Biochemist: How does a small helical binder grip a surface that mixes greasy and aromatic side chains with lysines and exposed loop backbone? That is the problem posed by this LAGLIDADG homing endonuclease domain-containing protein from the CS clade.

The target sequence: MKNNNMQNKGMKIIDKDELIYLAGFIDGDGSLIAQMVRRHDYKFKYQIRCTVQITQLKKRRHFLEKIQESIGYGIIRDRGTVSDYVLVEPKCVYWLLKQLSPFLRLKKKQADLIIRIIEQLTSSKNSAVLFVQLCRLTDQVALLNDSKSRTITAEVVETTLRELGLI

The starting minibinder: DDEEVRERILNLLDGVMPFLDNDEDKEALEEFKAYLKELIASGGPSPDELVRRAQRFLNNLLFGDDDDDDDDDYYRRRRRRRQ

Predicted starting complex, target first:
């Protein structure tokens, strides 16, 4: 099968009927994730990463391929017996979630928090206080997801920045 | 319906301003928003054509066509349009 990951290139403005379908699919089998990743070369030592992920059994990978085509960006990775559609670029995640949020039900709060985070990422580059506030929003996303494996919290980031004298 | 499509397009355009880190891109966005509003007001193109124009504009604005990826500064390599 000759699939380009970027058929017709770029993010798409998605038709309403398809948005409603995708929202239901994401509410059921998707994850909206916000986390901090260590980046030693960054001024604030952490990067906020927001992810849209959709998991399916590997035998149903073709549903993820259709989702990828409908969105216009993102990758599909195999992981044991499942496959994941993954979207992490902040502008792409923002573009997708702004369209989906009106139709999400179970994950609407997570989507709206992630939208708020991404809207402020550029402003946070030069404000340690704002950066920590965004990290607290990621803590809220994790709480809504009942995340049990979270190790880097806003408190961890805040402590690091205080030790460096940045706040 | 046609109004719903227009509203979604304008919401996306309104929402991308925070991603822009230079005046040229901000001005381009404002000009495009004004252009679309005038087209809509004068009975403009079909919803499908509005989608195509907005989608092309937003992809160019946010991601560009600069594929020079040999720079050591990977942040700028993905986002810069010659500052």
């Amino acid at each position: 099968m000759k699939n380009n990951n970027m058929q017709n290139k770029g993010m798409k403005i998605i038709d309403k009927d398809e948005l409603i379908y995708l929202a239901g699919f994401i509410d059921g089998d998707g994850s909206l994730i916000a986390q901090m990743v260590r980046r030693h070369d960054y001024k604030f030592k952490y990067q906020i990463r927001c992810t849209v992920q959709i998991t399916q059994l590997k035998k149903r990978r073709h549903f993820l391929e259709k989702i990828q085509e409908s969105i216009g960006y993102g990758i599909i990775r195999d992981r044991g017996t499942v496959s994941d559609y993954v979207l992490v670029e902040p502008k792409c995640v923002y573009w997708l979630l702004k369209q989906l949020s009106p139709f999400l039900r179970l994950k609407k709060k997570q989507a709206d928090l992630i939208i708020r985070i991404i809207e402020q990422l550029t402003s946070s580059k030069n404000s340690a206080v704002l950066f920590v506030q965004l990290c607290r929003l990621t803590d809220q996303v994790a709480l809504l997801n009942d995340s049990k494996s979270r190790t880097i919290t806003a408190e961890v980031v805040e402590t690091t920045l205080r030790e460096l004298g940045l706040i | 319906d046609d109004e719903e499509v227009r509203e979604r397009i304008l919401n996306l355009l309104d929402g991308v301003m925070p991603f822009l880190d230079n005046d040229e891109d901000k001005e381009a966005l404002e000009e495009f928003k004004a252009y679309l509003k005038e087209l809509i007001a004068s009975g403009g193109p079909s919803p499908d054509e509005l989608v195509r124009r907005a989608q092309r504009f937003l992809n160019n604005l946010l991601f560009g066509d600069d594929d020079d990826d040999d720079d050591d500064d990977y942040y700028r390599r993905r986002r810069r349009r010659r500052q």

Structural biologist: All structures and binding changes here are computed, not measured. The binder's first and third helices meet the target around its Ile13, Tyr94 and Trp95. Each round mutates the reference, the best design so far.

Biochemist: What does p.Gln55Tyr do?

Structural biologist: It is predicted to destabilize the complex strongly. Gln55, in the third helix, lies against target Met11, Lys12 and Ile13 and hydrogen-bonds to the Ile13 backbone. Tyrosine yields no reliable placement, perhaps because its rigid ring cannot reproduce the amide's bond.

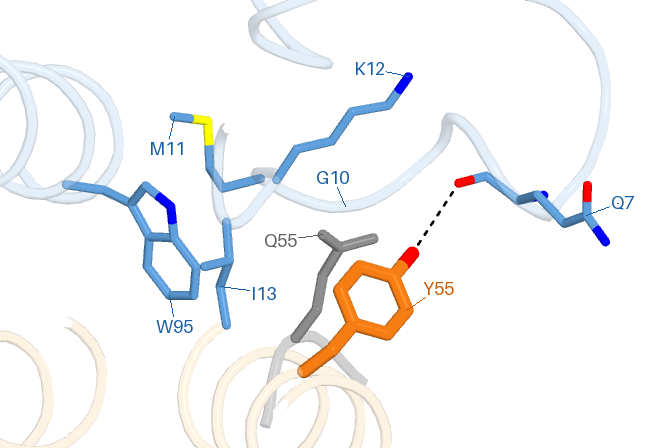
Binder p.Gln55Tyr beside target Met11, Lys12 and Ile13, with the old side chain gray, the new one orange and target residues blue. Each close-up shows one of several predicted models, with close polar atoms joined by dashes; a bond that most other predictions lack is treated as absent in the text.

Biochemist: And p.Phe63Met?

Structural biologist: That is computed to be unfavorable. Phe63, on the same helix, nestles among target Met11, Lys91, Cys92 and Trp95. Methionine keeps only Lys91 and Cys92, and the binder shifts, suggesting that the broad ring fills this space better.

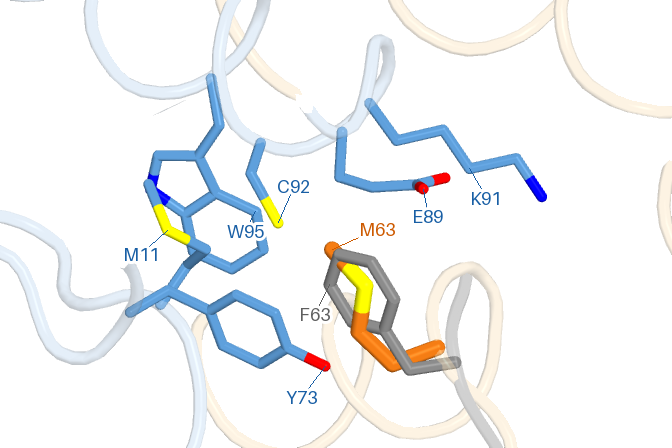
Binder p.Phe63Met with target Met11, Lys91, Cys92 and Trp95.

Biochemist: What about p.Asn59Glu + p.Phe63Ile?

Structural biologist: The pair is computed to be highly unfavorable. Asn59 touches target Gly10 and Trp95 and hydrogen-bonds to the Met11 backbone; the variant has no dependable pose. Glutamate lacks the amide donor and isoleucine the ring, so either could be responsible.

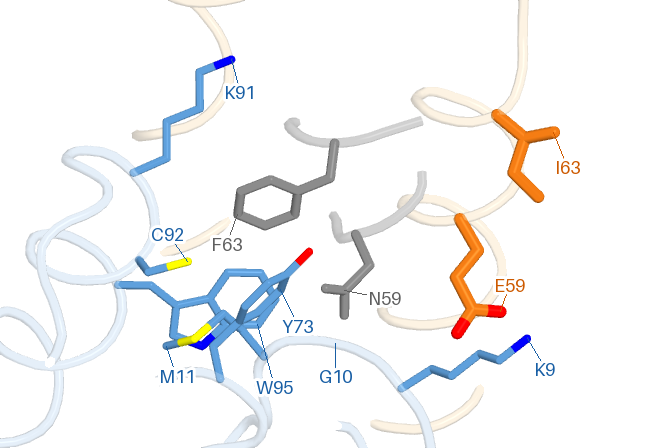
Binder p.Asn59Glu + p.Phe63Ile, laid onto the earlier pose, near target Met11 and Trp95.

Biochemist: How does p.Asp65Ile fare?

Structural biologist: It is predicted to stabilize the complex and becomes the reference. Asp65, in the loop after the third helix, has no lasting partner. Isoleucine reaches target Tyr73 as the pose shifts, plausibly extending the nonpolar interface.

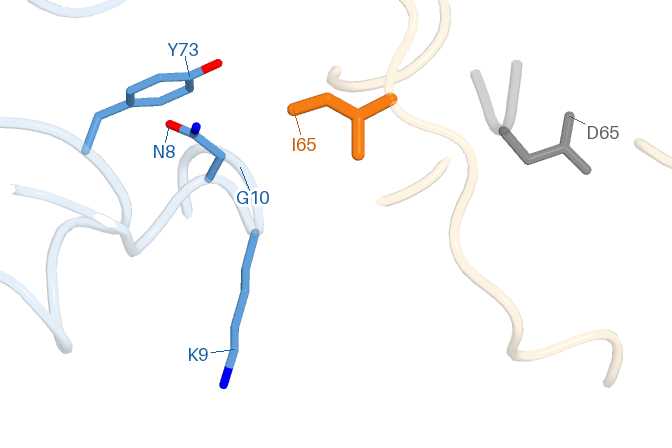
Binder p.Asp65Ile near target Tyr73, with the old binder laid onto the new pose.

Biochemist: Then p.Asn59Val + p.Ile65Arg?

Structural biologist: Together they are predicted to destabilize the complex greatly. Val59 trades asparagine's contacts, including the hydrogen bond, for target Asn8, while Arg65 lets go of Tyr73. The binder shifts, gaining some first-helix contacts but loosening its Leu62. Neither mutation can be singled out.

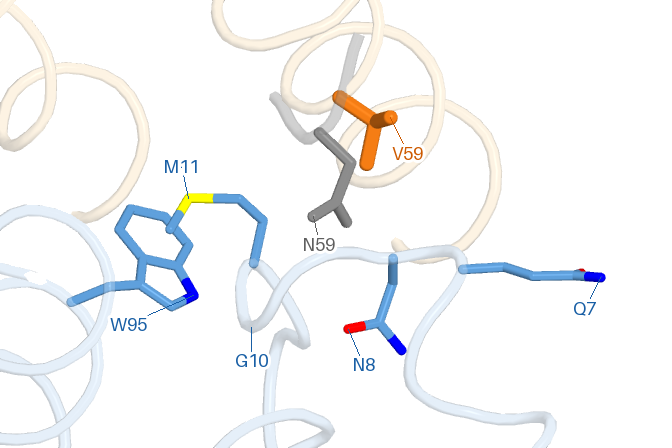
Binder p.Asn59Val with target Asn8, Gly10, Met11 and Trp95.

Biochemist: What happens with p.Leu58Lys + p.Leu62Ile?

Structural biologist: The computed effect is very unfavorable. Both third-helix leucines rest on target Trp95, and Leu62 also meets Lys91 through packing and a backbone hydrogen bond. No convincing pose remains. Charge beside the tryptophan may hurt, as may the altered branching.

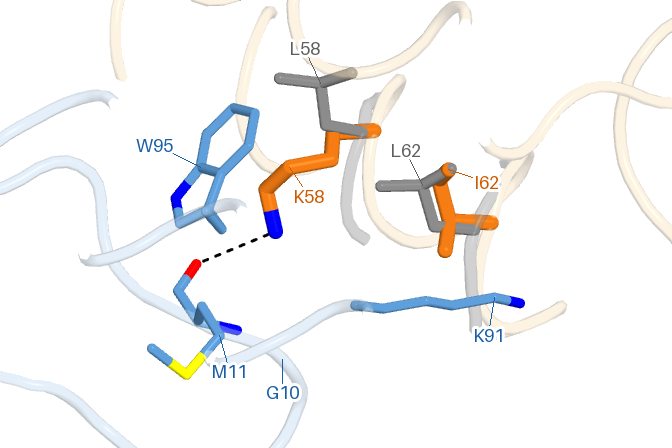
Binder p.Leu58Lys + p.Leu62Ile near target Lys91 and Trp95.

Biochemist: And p.Leu12Thr, in the first helix?

Structural biologist: Strong destabilization is predicted. Leu12 bridges target Ile13 and Trp95, whereas threonine only grazes them. It is probably too short and polar for this greasy spot.

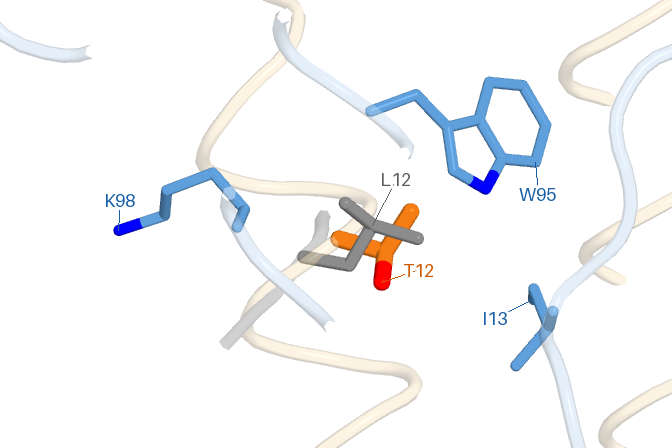
Binder p.Leu12Thr with target Ile13 and Trp95.

Biochemist: What does p.Leu62Pro give?

Structural biologist: It is computed to be severely unfavorable. The contacts with target Lys91 and Trp95 vanish, and the binder sits in a different pose. Proline likely distorts the helix as well as removing leucine's reach.

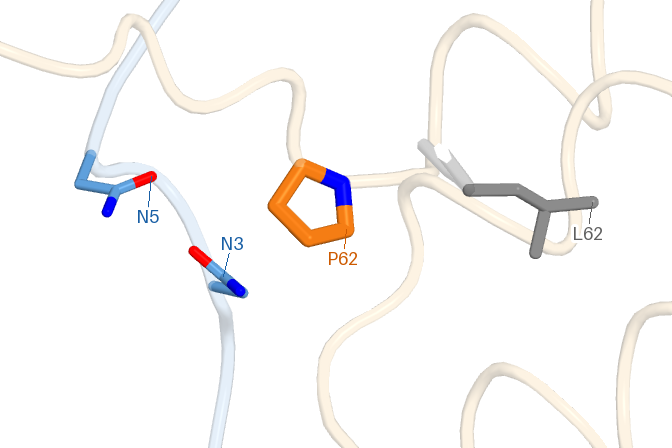
Binder p.Leu62Pro near target Asn3 and Asn5, with the old binder laid onto the new pose.

Biochemist: How about p.Leu36Ile + p.Val51Ala?

Structural biologist: This pair is predicted to stabilize the complex, and both are carried forward. Position 36, in the second helix, has no steady target contact either way. Ala51, in the third, touches target Ile13 as valine does. Meanwhile binder Arg8 gains packing and a hydrogen bond with target Gln99. That may explain the gain, though which mutation enables it is unclear.

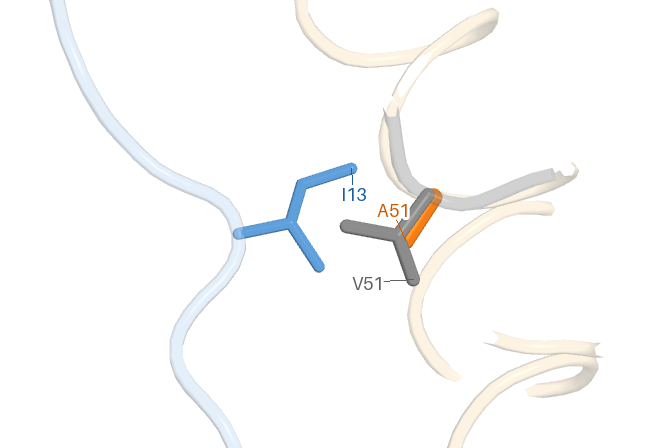
Binder p.Val51Ala beside target Ile13.

Biochemist: And p.Ala54Val + p.Ile65Gln?

Structural biologist: The combination is computed to be unfavorable. Third-helix Val54 presses on target Ile13, which alanine only brushes, and binder Ile9 joins it. But Gln65 gives up isoleucine's contacts with target Lys9 and Tyr73, and binder Arg8 leaves target Leu19 and Gln99. The losses apparently outweigh the gains, though either mutation could contribute.

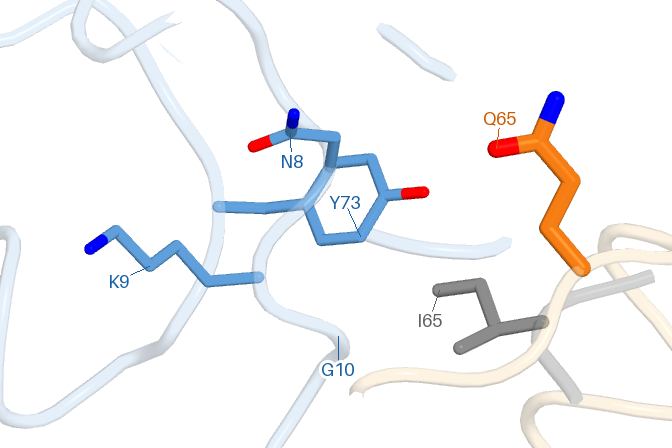
Binder p.Ile65Gln near target Lys9 and Tyr73.

Biochemist: What about p.Leu62Ile alone?

Structural biologist: It is predicted to destabilize the complex. Isoleucine still touches target Lys91 and Trp95, but the backbone hydrogen bond to Lys91 disappears. Branching close to the main chain may disturb the local geometry. The penalty is milder than with p.Leu58Lys included, suggesting that lysine adds its own cost.

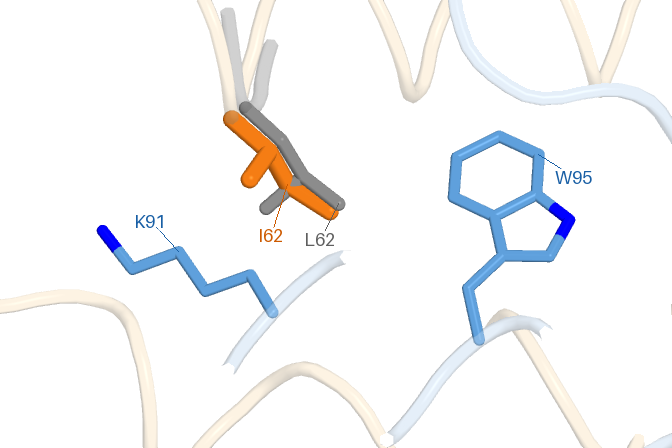
Binder p.Leu62Ile with target Lys91 and Trp95.

Biochemist: What comes of p.Gly15Ala?

Structural biologist: The change is computed to be unfavorable. This first-helix position keeps its backbone hydrogen bond to target Tyr94 and adds packing there, yet binder Arg8 loses target Gln99. Even a methyl group may hold the helix slightly away.

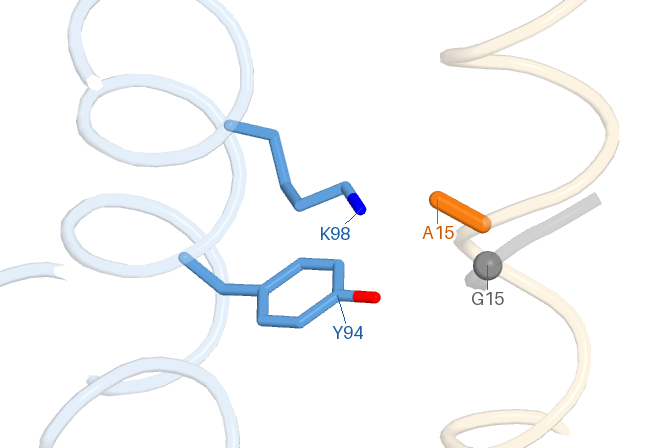
Binder p.Gly15Ala with target Tyr94 and Lys98.

Biochemist: And p.Pro18Ile?

Structural biologist: It is computed to be favorable and joins the reference. Pro18, in the first helix, only skims target Glu119 and Thr122; isoleucine settles against Tyr94 and Glu119. Binder Ile9 also reaches target Ile13, although binder Leu62 stops packing against Lys91. Better coverage of the tyrosine, or a more regular helix, could explain the gain.

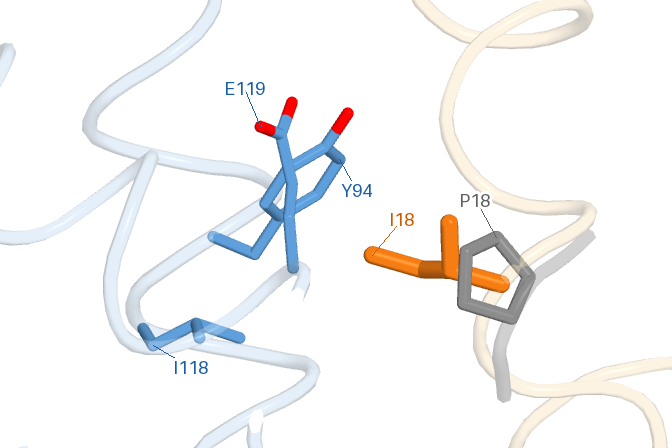
Binder p.Pro18Ile with target Tyr94, Ile118 and Glu119.

Biochemist: What does p.Asp69Ser do?

Structural biologist: Its predicted effect is essentially neutral, so the reference stands. Neither side chain at this loop position holds the target. Elsewhere, binder Phe19 gains target Pro90, while binder Gly15 loses its bond to Tyr94.

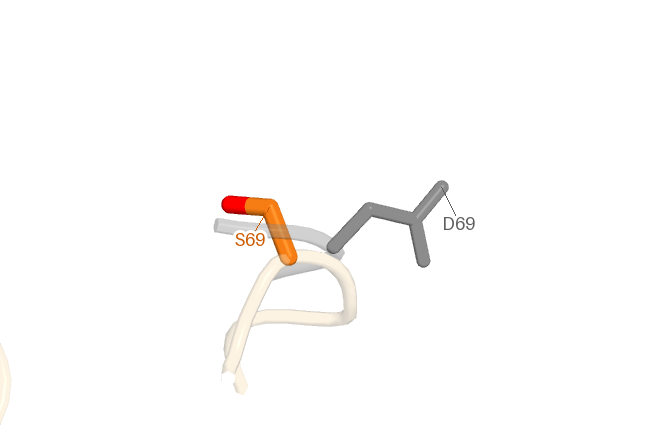
Binder p.Asp69Ser, with no target residue near enough to draw.

Biochemist: And p.Glu4Ile + p.Phe63Glu?

Structural biologist: They are predicted to destabilize the complex sharply. First-helix Glu4 lies against target Lys16 and Phe103; isoleucine holds neither. Glu63 abandons the ring's whole site, which probably suits a carboxylate poorly. The pose shifts, weakening other first-helix contacts and bringing binder Arg77 near like-charged target Arg39. The two mutations' shares cannot be separated.

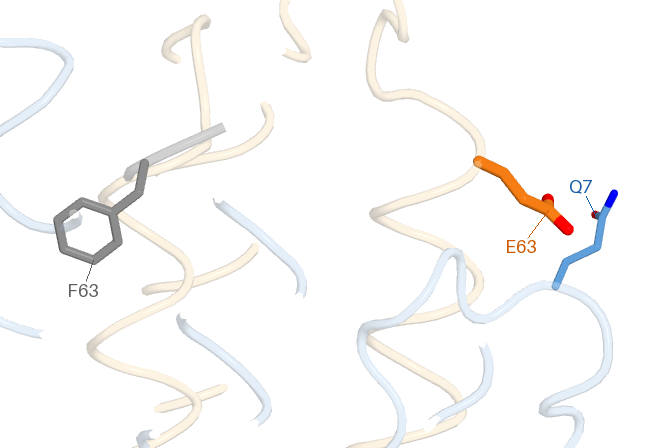
Binder p.Phe63Glu near target Gln7, with the old binder laid onto the new pose.

Biochemist: Which design comes out best overall?

Structural biologist: The one carrying p.Pro18Ile + p.Leu36Ile + p.Val51Ala + p.Asp65Ile. It is predicted to stabilize the complex substantially relative to the start, with a confidently modelled interface, although binder Asp48 sits near like-charged target Asp15.

Its sequence: DDEEVRERILNLLDGVMIFLDNDEDKEALEEFKAYIKELIASGGPSPDELARRAQRFLNNLLFGIDDDDDDDDYYRRRRRRRQ

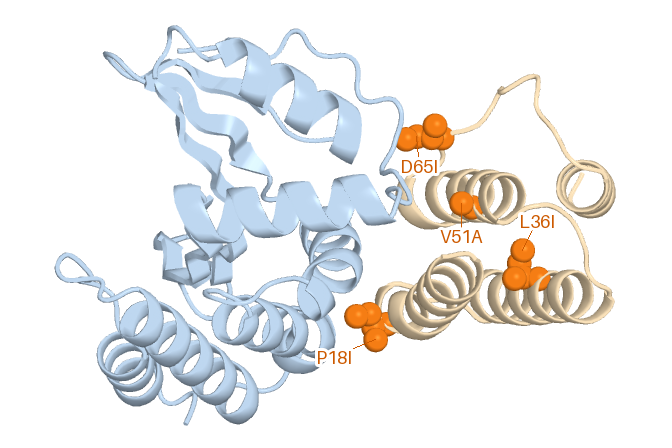
The final complex, target pale blue and binder pale orange, with side chains that differ from the start as orange spheres.

Biochemist: So what does this target want from a binder?

Structural biologist: The predictions favor a nonpolar center, with binder Leu12, Leu58, Leu62 and aromatic Phe63 around target Trp95. Beside it, the amides of binder Gln55 and Asn59 bond to the target's loop backbone, though Asn59 is only varied in pairs. Binder Arg8 links that backbone with target Gln99.

Near target Tyr94, the predictions favor tiny Gly15 and hydrophobic Ile18 on the binder, with Phe19 alongside, while binder Ile65 extends the interface to target Tyr73. They argue against charged or short polar residues in the center, proline or isoleucine at 62, tyrosine at 55 and even alanine's extra bulk at 15.